The target was a bacterial plasmid stabilization protein, and the binder was an antibody Fv with a heavy chain (HC) and a light chain (LC).

Target sequence: MKVVFLNSFKKDLQRLTNAKLKQQIKEVIIAAENAQNINKLNGIKKMKGHPFAYRIRIGDYRLGFYLDENTIVMTRLLKRSDIYKVFP

Starting Fv: VH: QITLKESGPTLVKPTQTLTLTCTVSGFPLAYQNINWIRQPPGKALEWLGVIWLDGNKRYNAAFMSRLTITKDNSKNQVVLTMNNMDPVDTATYYCARSPADSDRGYFRYWGQGTLVTVSS VL: DIQMTQSPSSLSASVGDRVTITCKASQDISNKLAWYQQKPGKAPKLLIYDASTRRTGVPDRFSGSGYGTDFTFTISSLQPEDIATYFCQQSNSYPYTFGQGTKLEIK

Folding the sequences together gives this model.
């Protein structure tokens, strides 16, 4: 699937200092690029009340994105405790 | 249901500035590419410009000297401003959504359009 | 700017007829062509994108083909509800440009 990165996601990613976490996120992004549909992604959940919003669980972090046709719009990458204050 | 709706004045005098608002529902504006397109009566559609999800803009060179597109993501509103209106600018004005992938420039979602008449 | 030229400008056909509309680009646009249907007083409706990909929900009688500069839109069996103006649009280069349209009427 095509992946587009918002500046907010890029900034969230740049704030991470844990190299293992960064590698896990890179693997999730590569898996998204290779997937035929979002249902093949591990830890994925559709956001209740938001028909185009999804999140992927990565440890204590959540990767939030919007699906626009066949394009994943990577939106936010924050701890579980923080992400639902700003995402969807 | 992704929807777009144009609003603003339907009659403008020559030399005046046109301001149109596109209100988007069903998908956050922050993640959409919104285009303005017009159709003079009985003529072809004309693409005016786009504001991308990141806030960057591109204008048709034929209009760029008097055209401004802005947005407010918190209000889900995109605003078209066109200065120095002339009777030849009489047209139906549409806002339309193109895919988040900027390599794809087709319009699946359109507003209903608003007819703007420019006359004395 | 890329000029899009449609042929014919108007067309009259009977229900059940095969209808063909052509669109020529003034330069190579690859497969970056869309076809729209517009009924009087309504916004355009996307039928076909990427030259030949039918939008989900569009009837099978609508099809498109072509690559480069020469594109064809076909209605295999004309229906009464297909009365409209049809036009092409290129998205290869800014500004995006539209054909002048083909007005389709039923005899």
């Amino acid at each position: 699937m095509k992946v587009v990165f918002l500046n907010s996601f890029k900034k969230d990613l740049q704030r991470l200092t844990n190299a293992k976490l960064k590698q896990q996120i890179k693997e999730v992004i590569i898996a998204a690029e290779n997937a035929q549909n979002i249902n093949k992604l591990n830890g994925i959940k559709k956001m209740k009340g938001h028909p185009f919003a999804y999140r992927i669980r990565i440890g204590d972090y959540r990767l939030g994105f919007y699906l626009d046709e066949n394009t994943i719009v990577m939106t936010r990458l924050l701890k579980r405790s923080d992400i639902y204050k700003v995402f969807p | 249901q992704i929807t777009l709706k144009e609003s603003g004045p339907t009659l403008v005098k020559p030399t005046q500035t046109l301001t149109l608002t596109c209100t988007v529902s069903g998908f956050p504006l922050a993640y959409q590419n919104i285009n303005w397109i017009r159709q003079p009566p009985g003529k072809a559609l004309e693409w005016l410009g786009v504001i991308w999800l990141d806030g960057n803009k591109r204008y048709n060179a034929a209009f760029m000297s008097r055209l401004t597109i802005t947005k407010d993501n918190s209000k889900n509103q995109v605003v078209l401003t066109m200065n120095n209106m002339d009777p030849v600018d009489t047209a139906t004005y549409y806002c339309a959504r193109s895919p988040a992938d900027s390599d794809r420039g087709y319009f699946r979602y359109w507003g209903q359009g608003t007819l703007v008449t420019v006359s004395s | 700017d890329i000029q899009m030229t449609q042929s014919p400008s108007s067309l009259s056909a009977s229900v059940g007829d095969r209808v063909t509309i052509t669109c020529k680009a003034s330069q190579d646009i690859s497969n970056k062509l869309a076809w729209y249907q517009q009924k009087p007083g309504k916004a355009p409706k996307l039928l076909i994108y990427d030259a030949s990909t039918r939008r989900t929900g569009v009837p099978d009688r609508f099809s498109g083909s072509g690559y480069g500069t020469d594109f064809t839109f076909t209605i295999s069996s004309l229906q009464p509800e297909d009365i409209a103006t049809y036009f092409c649009q290129q998205s290869n280069s800014y500004p995006y440009t539209f054909g002048q349209g083909t007005k389709l009427e039923i005899k």

The site comprised target strand residues K2, V4, Y66, L67, D68, T71, V73 and T75, with loop residues L6, P51, F52 and E69. Binder residues carry an HC or LC label, and unlabelled residues are the target's. Numbering is sequential along each chain. All structures and effects on binding were computed predictions, with nothing measured at the bench.

At the start, HC F27, HC P28 and HC Y31 of CDR-H1 covered a largely hydrophobic patch formed by L6, F52, Y66 and T75. CDR-H3 faced the charged residues K2, D68 and E69. Each design was built on the best design so far, initially the starting Fv.

With that Fv as the baseline, the CDR-H3 swap HC P99E lowered predicted affinity. The proline had only grazed D68 and E69, and the variant could not be placed reliably on the target. An acid beside two acids may have been repelled, or the loop may have missed proline's rigidity.

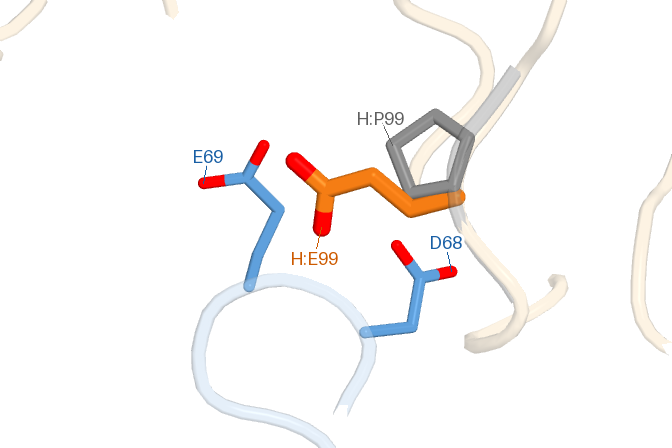
HC P99E beside target D68 and E69, with the old side chain in gray, the new one in orange and target residues in blue. Each close-up shows one of several predicted models, with close polar atoms joined by dashes; a bond that most other predictions lack is treated as absent in the text.

After HC Y31W in CDR-H1, modelled binding deteriorated. The tyrosine had rested against L6, Y66 and T75. Tryptophan may have been too bulky there, but no dependable bound structure emerged to check this.

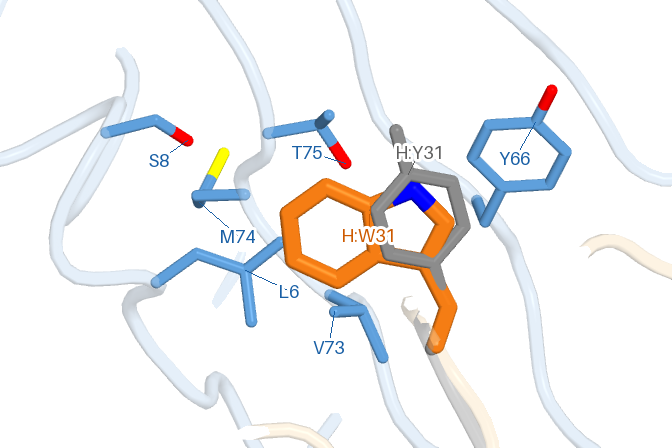
HC Y31W laid onto the earlier design's pose, near target L6, Y66, V73 and T75.

The predicted affinity of the HC P28M variant came out behind that of the starting Fv. This CDR-H1 proline had lain against Y66, a common pairing of proline with an aromatic ring. Flexible methionine may have spoiled that fit, although the variant's placement was uncertain.

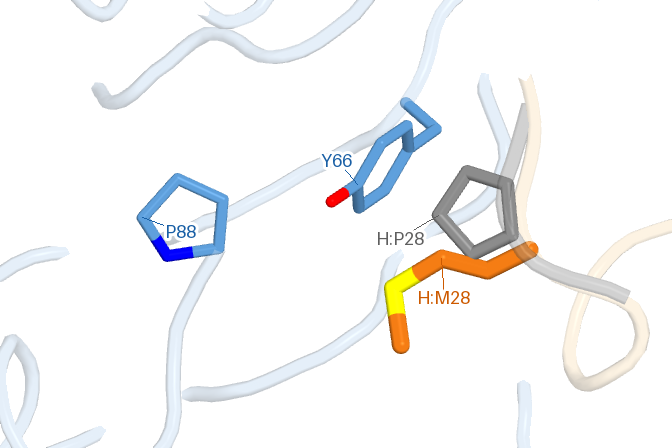
HC P28M laid onto the earlier design's pose, with target Y66 and P88.

HC R108G, in CDR-H3, weakened computed affinity. The arginine had merely brushed E69, and the variant had no clear binding mode. Losing a positive charge near an acid, or loosening the backbone, could have been responsible.

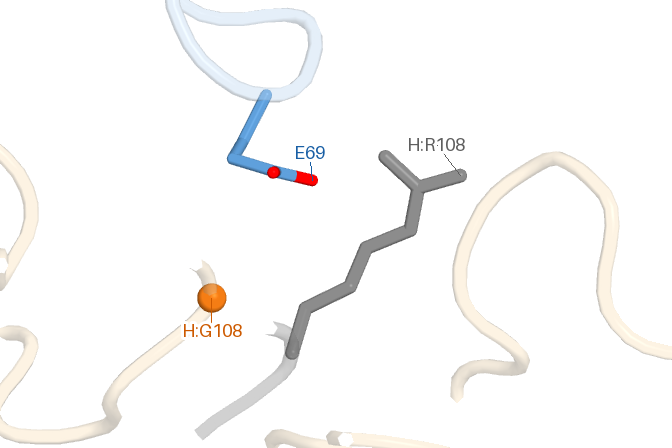
HC R108G with target E69.

Still measured against the starting Fv, the paired CDR-H3 swaps HC R97K and HC S102P greatly raised predicted affinity, and both were carried forward. Lysine preserved the arginine's salt bridge to D68, while proline lightly touched K2 where serine had made no lasting contact. New contacts also joined HC F27 to D68, HC Y31 to V73 and HC P99 to E69. The interface may have seated more closely, but neither swap could be credited alone.

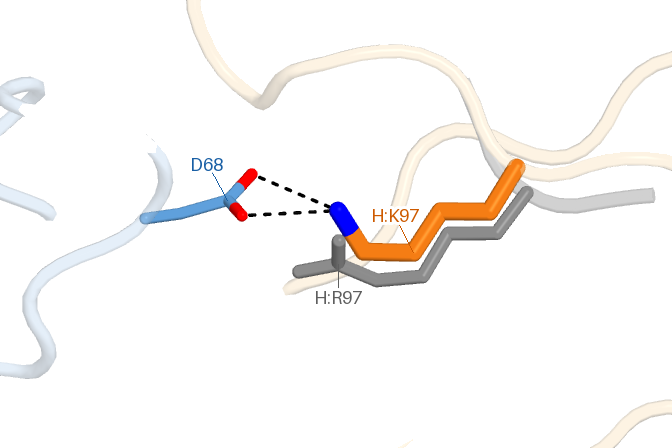
HC R97K with target D68.

Following HC Y106H in CDR-H3, modelled binding improved, and this became the best design so far. Both rings lay against E69 and hydrogen-bonded to it, while HC Y31 lost V73 and HC A100 lost T71. These contacts did not explain the gain. Possibly the smaller histidine, which can take up a proton, better suited the acidic surroundings.

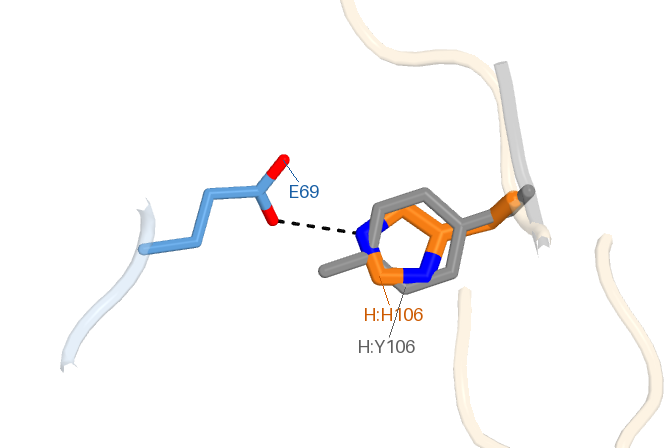
HC Y106H with target E69.

The design combining HC P99A and HC D103K in CDR-H3 came out far behind the best design so far in predicted affinity. Alanine retained proline's contact with E69, although HC H106 no longer nestled against that residue. HC D103 had formed a salt bridge with K2, whereas its lysine replacement found no stable partner. Charge reversal was a plausible cause, but removing the proline could also have contributed.

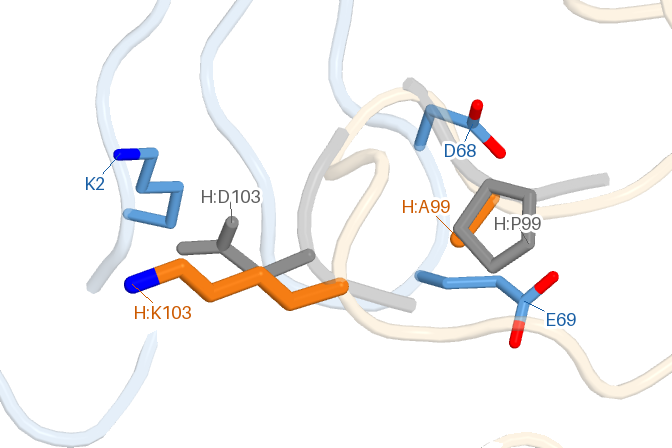
HC P99A and HC D103K with target K2, D68 and E69.

Together, HC Y31I in CDR-H1 and HC R108N in CDR-H3 left expected affinity about as it was, and the pair was not adopted. Isoleucine kept L6 and Y66 and exchanged T75 for V73. HC R108 had by now been lying against E69 in a salt bridge, and asparagine offered only a hydrogen bond. Elsewhere, HC L53 reached L6 and HC P102 settled against K2, while HC H106 lost its packing with E69. Gains and losses may have cancelled.

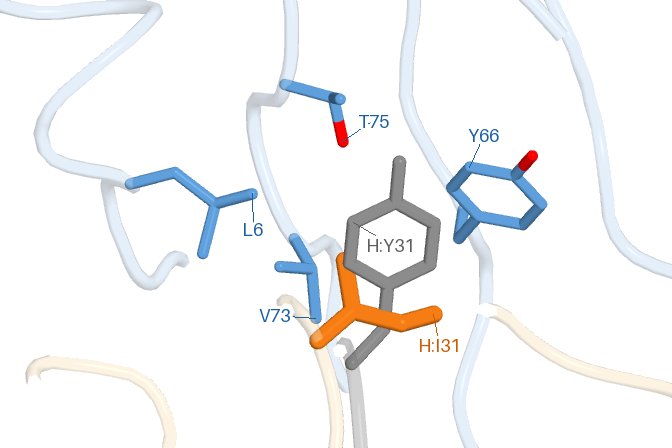
HC Y31I with target L6, Y66, V73 and T75.

Relative to the best design so far, HC D101Q in CDR-H3 sharply lowered predicted affinity. Aspartate had touched both K2 and T71, but glutamine touched only K2. The longer, neutral side chain probably fitted less well and gave up some attraction to the nearby lysine.

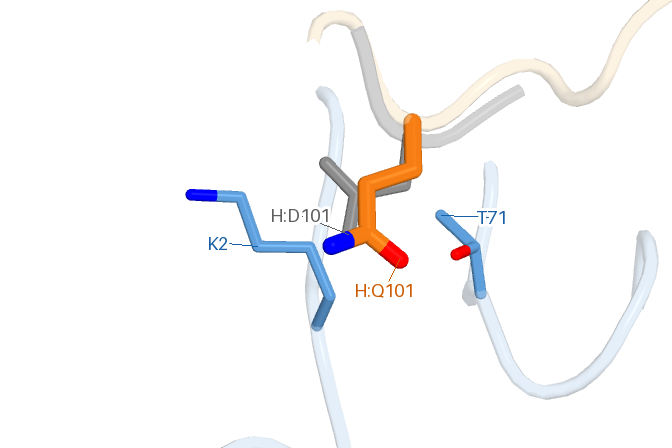
HC D101Q with target K2 and T71.

With HC R108Y, computed binding deteriorated. Tyrosine still leaned on E69 and added a hydrogen bond to D68, but the salt bridge was gone. HC L53 gained L6, while HC P99 and HC H106 lost their close fit to E69. The new contacts apparently did not repay these losses.

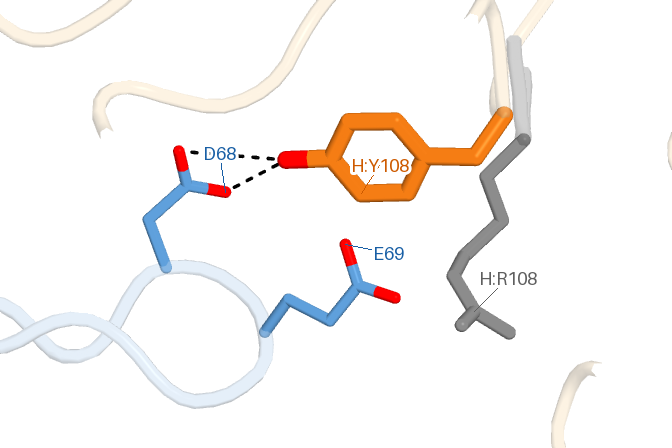
HC R108Y with target D68 and E69.

The predicted affinity of HC R108N alone fell behind that of the best design so far. Again a hydrogen bond replaced arginine's packing and salt bridge with E69, and HC L53 met L6. A short, neutral amide seemed a poorer partner for this glutamate than a long, positive side chain.

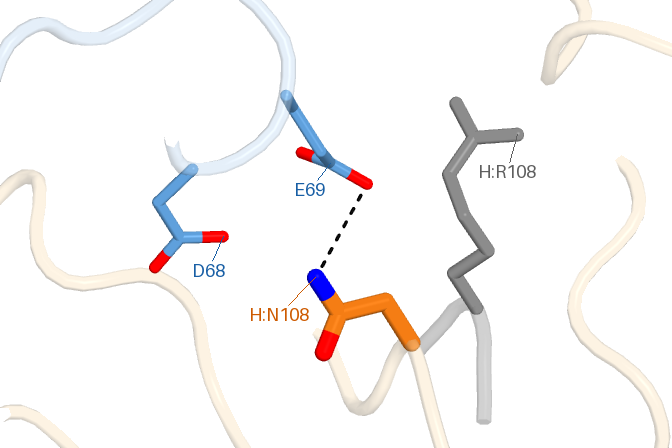
HC R108N with target D68 and E69.

The CDR-H3 swap HC R104L weakened modelled affinity. Arginine had hydrogen-bonded to the backbone of E69, which a leucine side chain cannot do, and leucine made no persistent contact. HC H106 also lost its packing with E69. These losses appeared to outweigh new contacts from HC F27 to L67 and from HC P102 to K2.

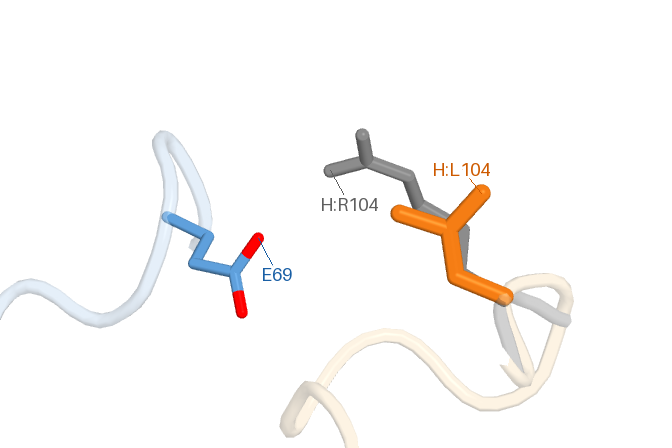
HC R104L with target E69.

Against the best design so far, HC F27W with HC P28F kept predicted affinity near baseline, and neither CDR-H1 swap was retained. HC F27 had touched F52, Y66 and D68, but tryptophan kept only F52. The new phenylalanine just skimmed Y66 and P88, where proline had sat against Y66. HC Y31 lost L6 and T75, framework residue HC I2 lost F52, and HC L53 gained L6. The thinner contacts did not explain why the prediction held steady.

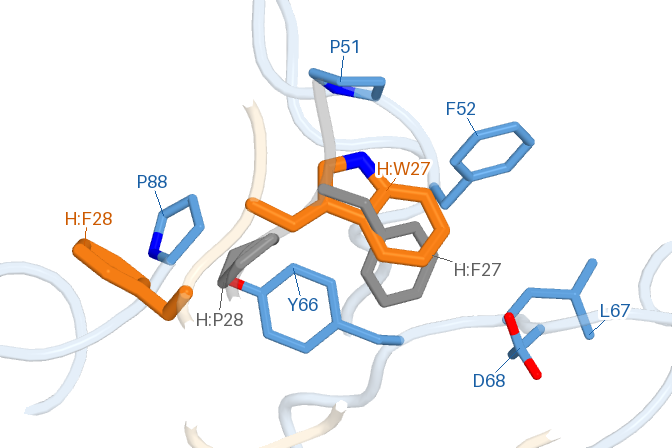
HC F27W and HC P28F with target residues including F52, Y66, D68 and P88.

After HC H106Y and HC R108N together, modelled binding deteriorated severely. The restored tyrosine scarcely reached E69, losing histidine's hydrogen bond and snug fit. Asparagine touched and hydrogen-bonded to E69 but supplied no charge, and HC P99 lost its contact there. A new salt bridge from LC R55 to E69 evidently did not compensate. The result agreed with the single swaps, which had favored histidine and arginine at these positions.

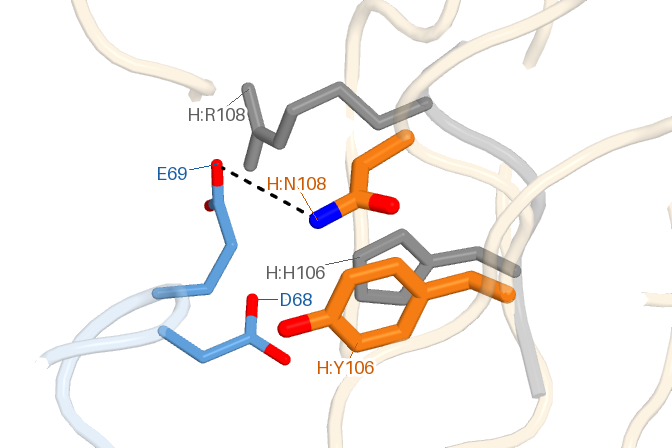
HC H106Y and HC R108N with target D68 and E69.

The HC R108E variant came out far behind the best design so far in computed affinity. The salt bridge to E69 gave way to two neighboring negative charges. HC P99 lost its contact with E69, and HC H106 lost both its packing and its hydrogen bond there, suggesting that repulsion unsettled more of the loop.

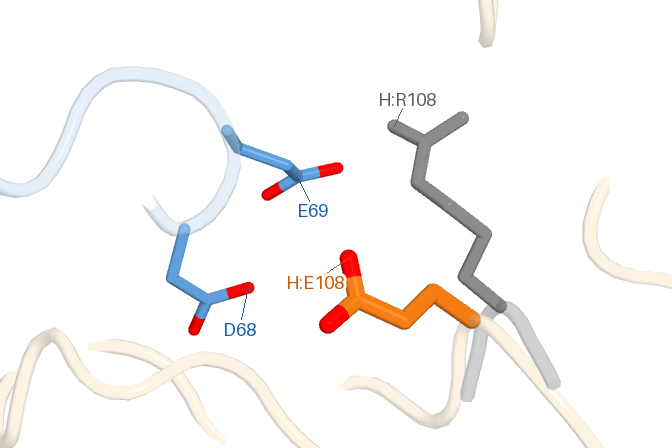
HC R108E with target D68 and E69.

HC Y31I on its own improved predicted affinity and was kept. Isoleucine again held L6 and Y66 and traded T75 for V73, while HC I2 lost F52. A compact, branched hydrocarbon probably suited this hydrophobic patch better than tyrosine or the still larger tryptophan. In the earlier pairing, the cost of HC R108N had likely masked this benefit.

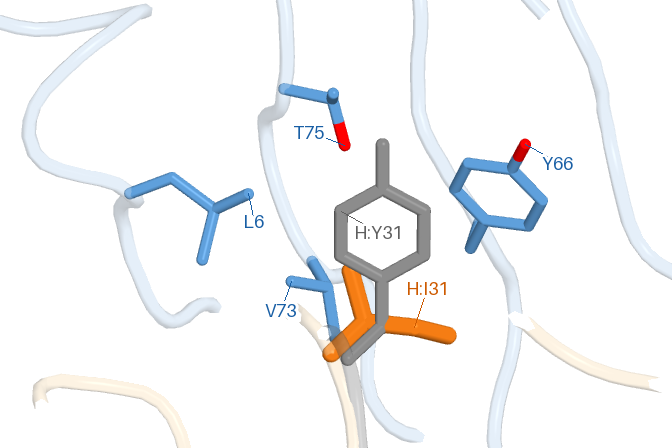
HC Y31I with target L6, Y66, V73 and T75.

That design was the best overall, carrying HC Y31I, HC R97K, HC S102P and HC Y106H. It was predicted to bind far better than the starting Fv, with a confidently modelled interface.

Final Fv: VH: QITLKESGPTLVKPTQTLTLTCTVSGFPLAIQNINWIRQPPGKALEWLGVIWLDGNKRYNAAFMSRLTITKDNSKNQVVLTMNNMDPVDTATYYCAKSPADPDRGHFRYWGQGTLVTVSS VL: DIQMTQSPSSLSASVGDRVTITCKASQDISNKLAWYQQKPGKAPKLLIYDASTRRTGVPDRFSGSGYGTDFTFTISSLQPEDIATYFCQQSNSYPYTFGQGTKLEIK

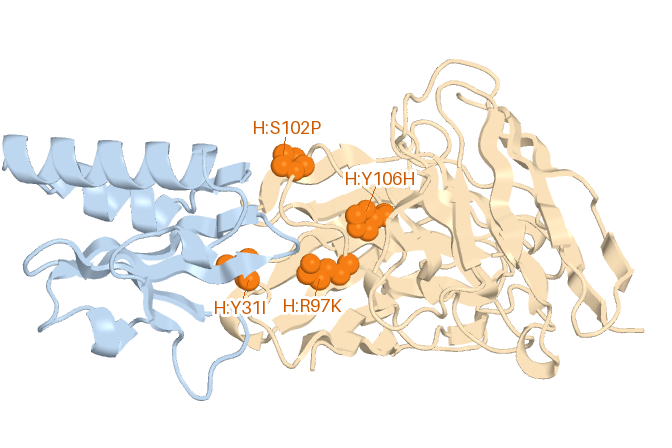
The whole final complex, with the target in pale blue, the binder in pale orange and the side chains changed from the start as orange spheres.

For this target, the predictions favored hydrophobic contacts from CDR-H1 alongside matched charges from CDR-H3. In CDR-H1, aromatic HC F27 covered F52 and Y66, HC P28 lay against Y66, and aliphatic HC I31 fitted among L6, Y66 and V73. Extra bulk in this loop brought no predicted gain.

In CDR-H3, D68 was met by positive HC K97 and the backbone of HC A100. E69 was surrounded by HC P99, the hydrogen-bonding HC R104 and HC H106, and positive HC R108, which fared better than every single replacement tried. Near K2, the favored side chains were the short acids HC D101 and HC D103, with HC P102 between them supported only jointly with HC K97. The predictions argued against placing acids beside D68 and E69, removing negative charge near K2, or exchanging the arginines around E69 for neutral side chains.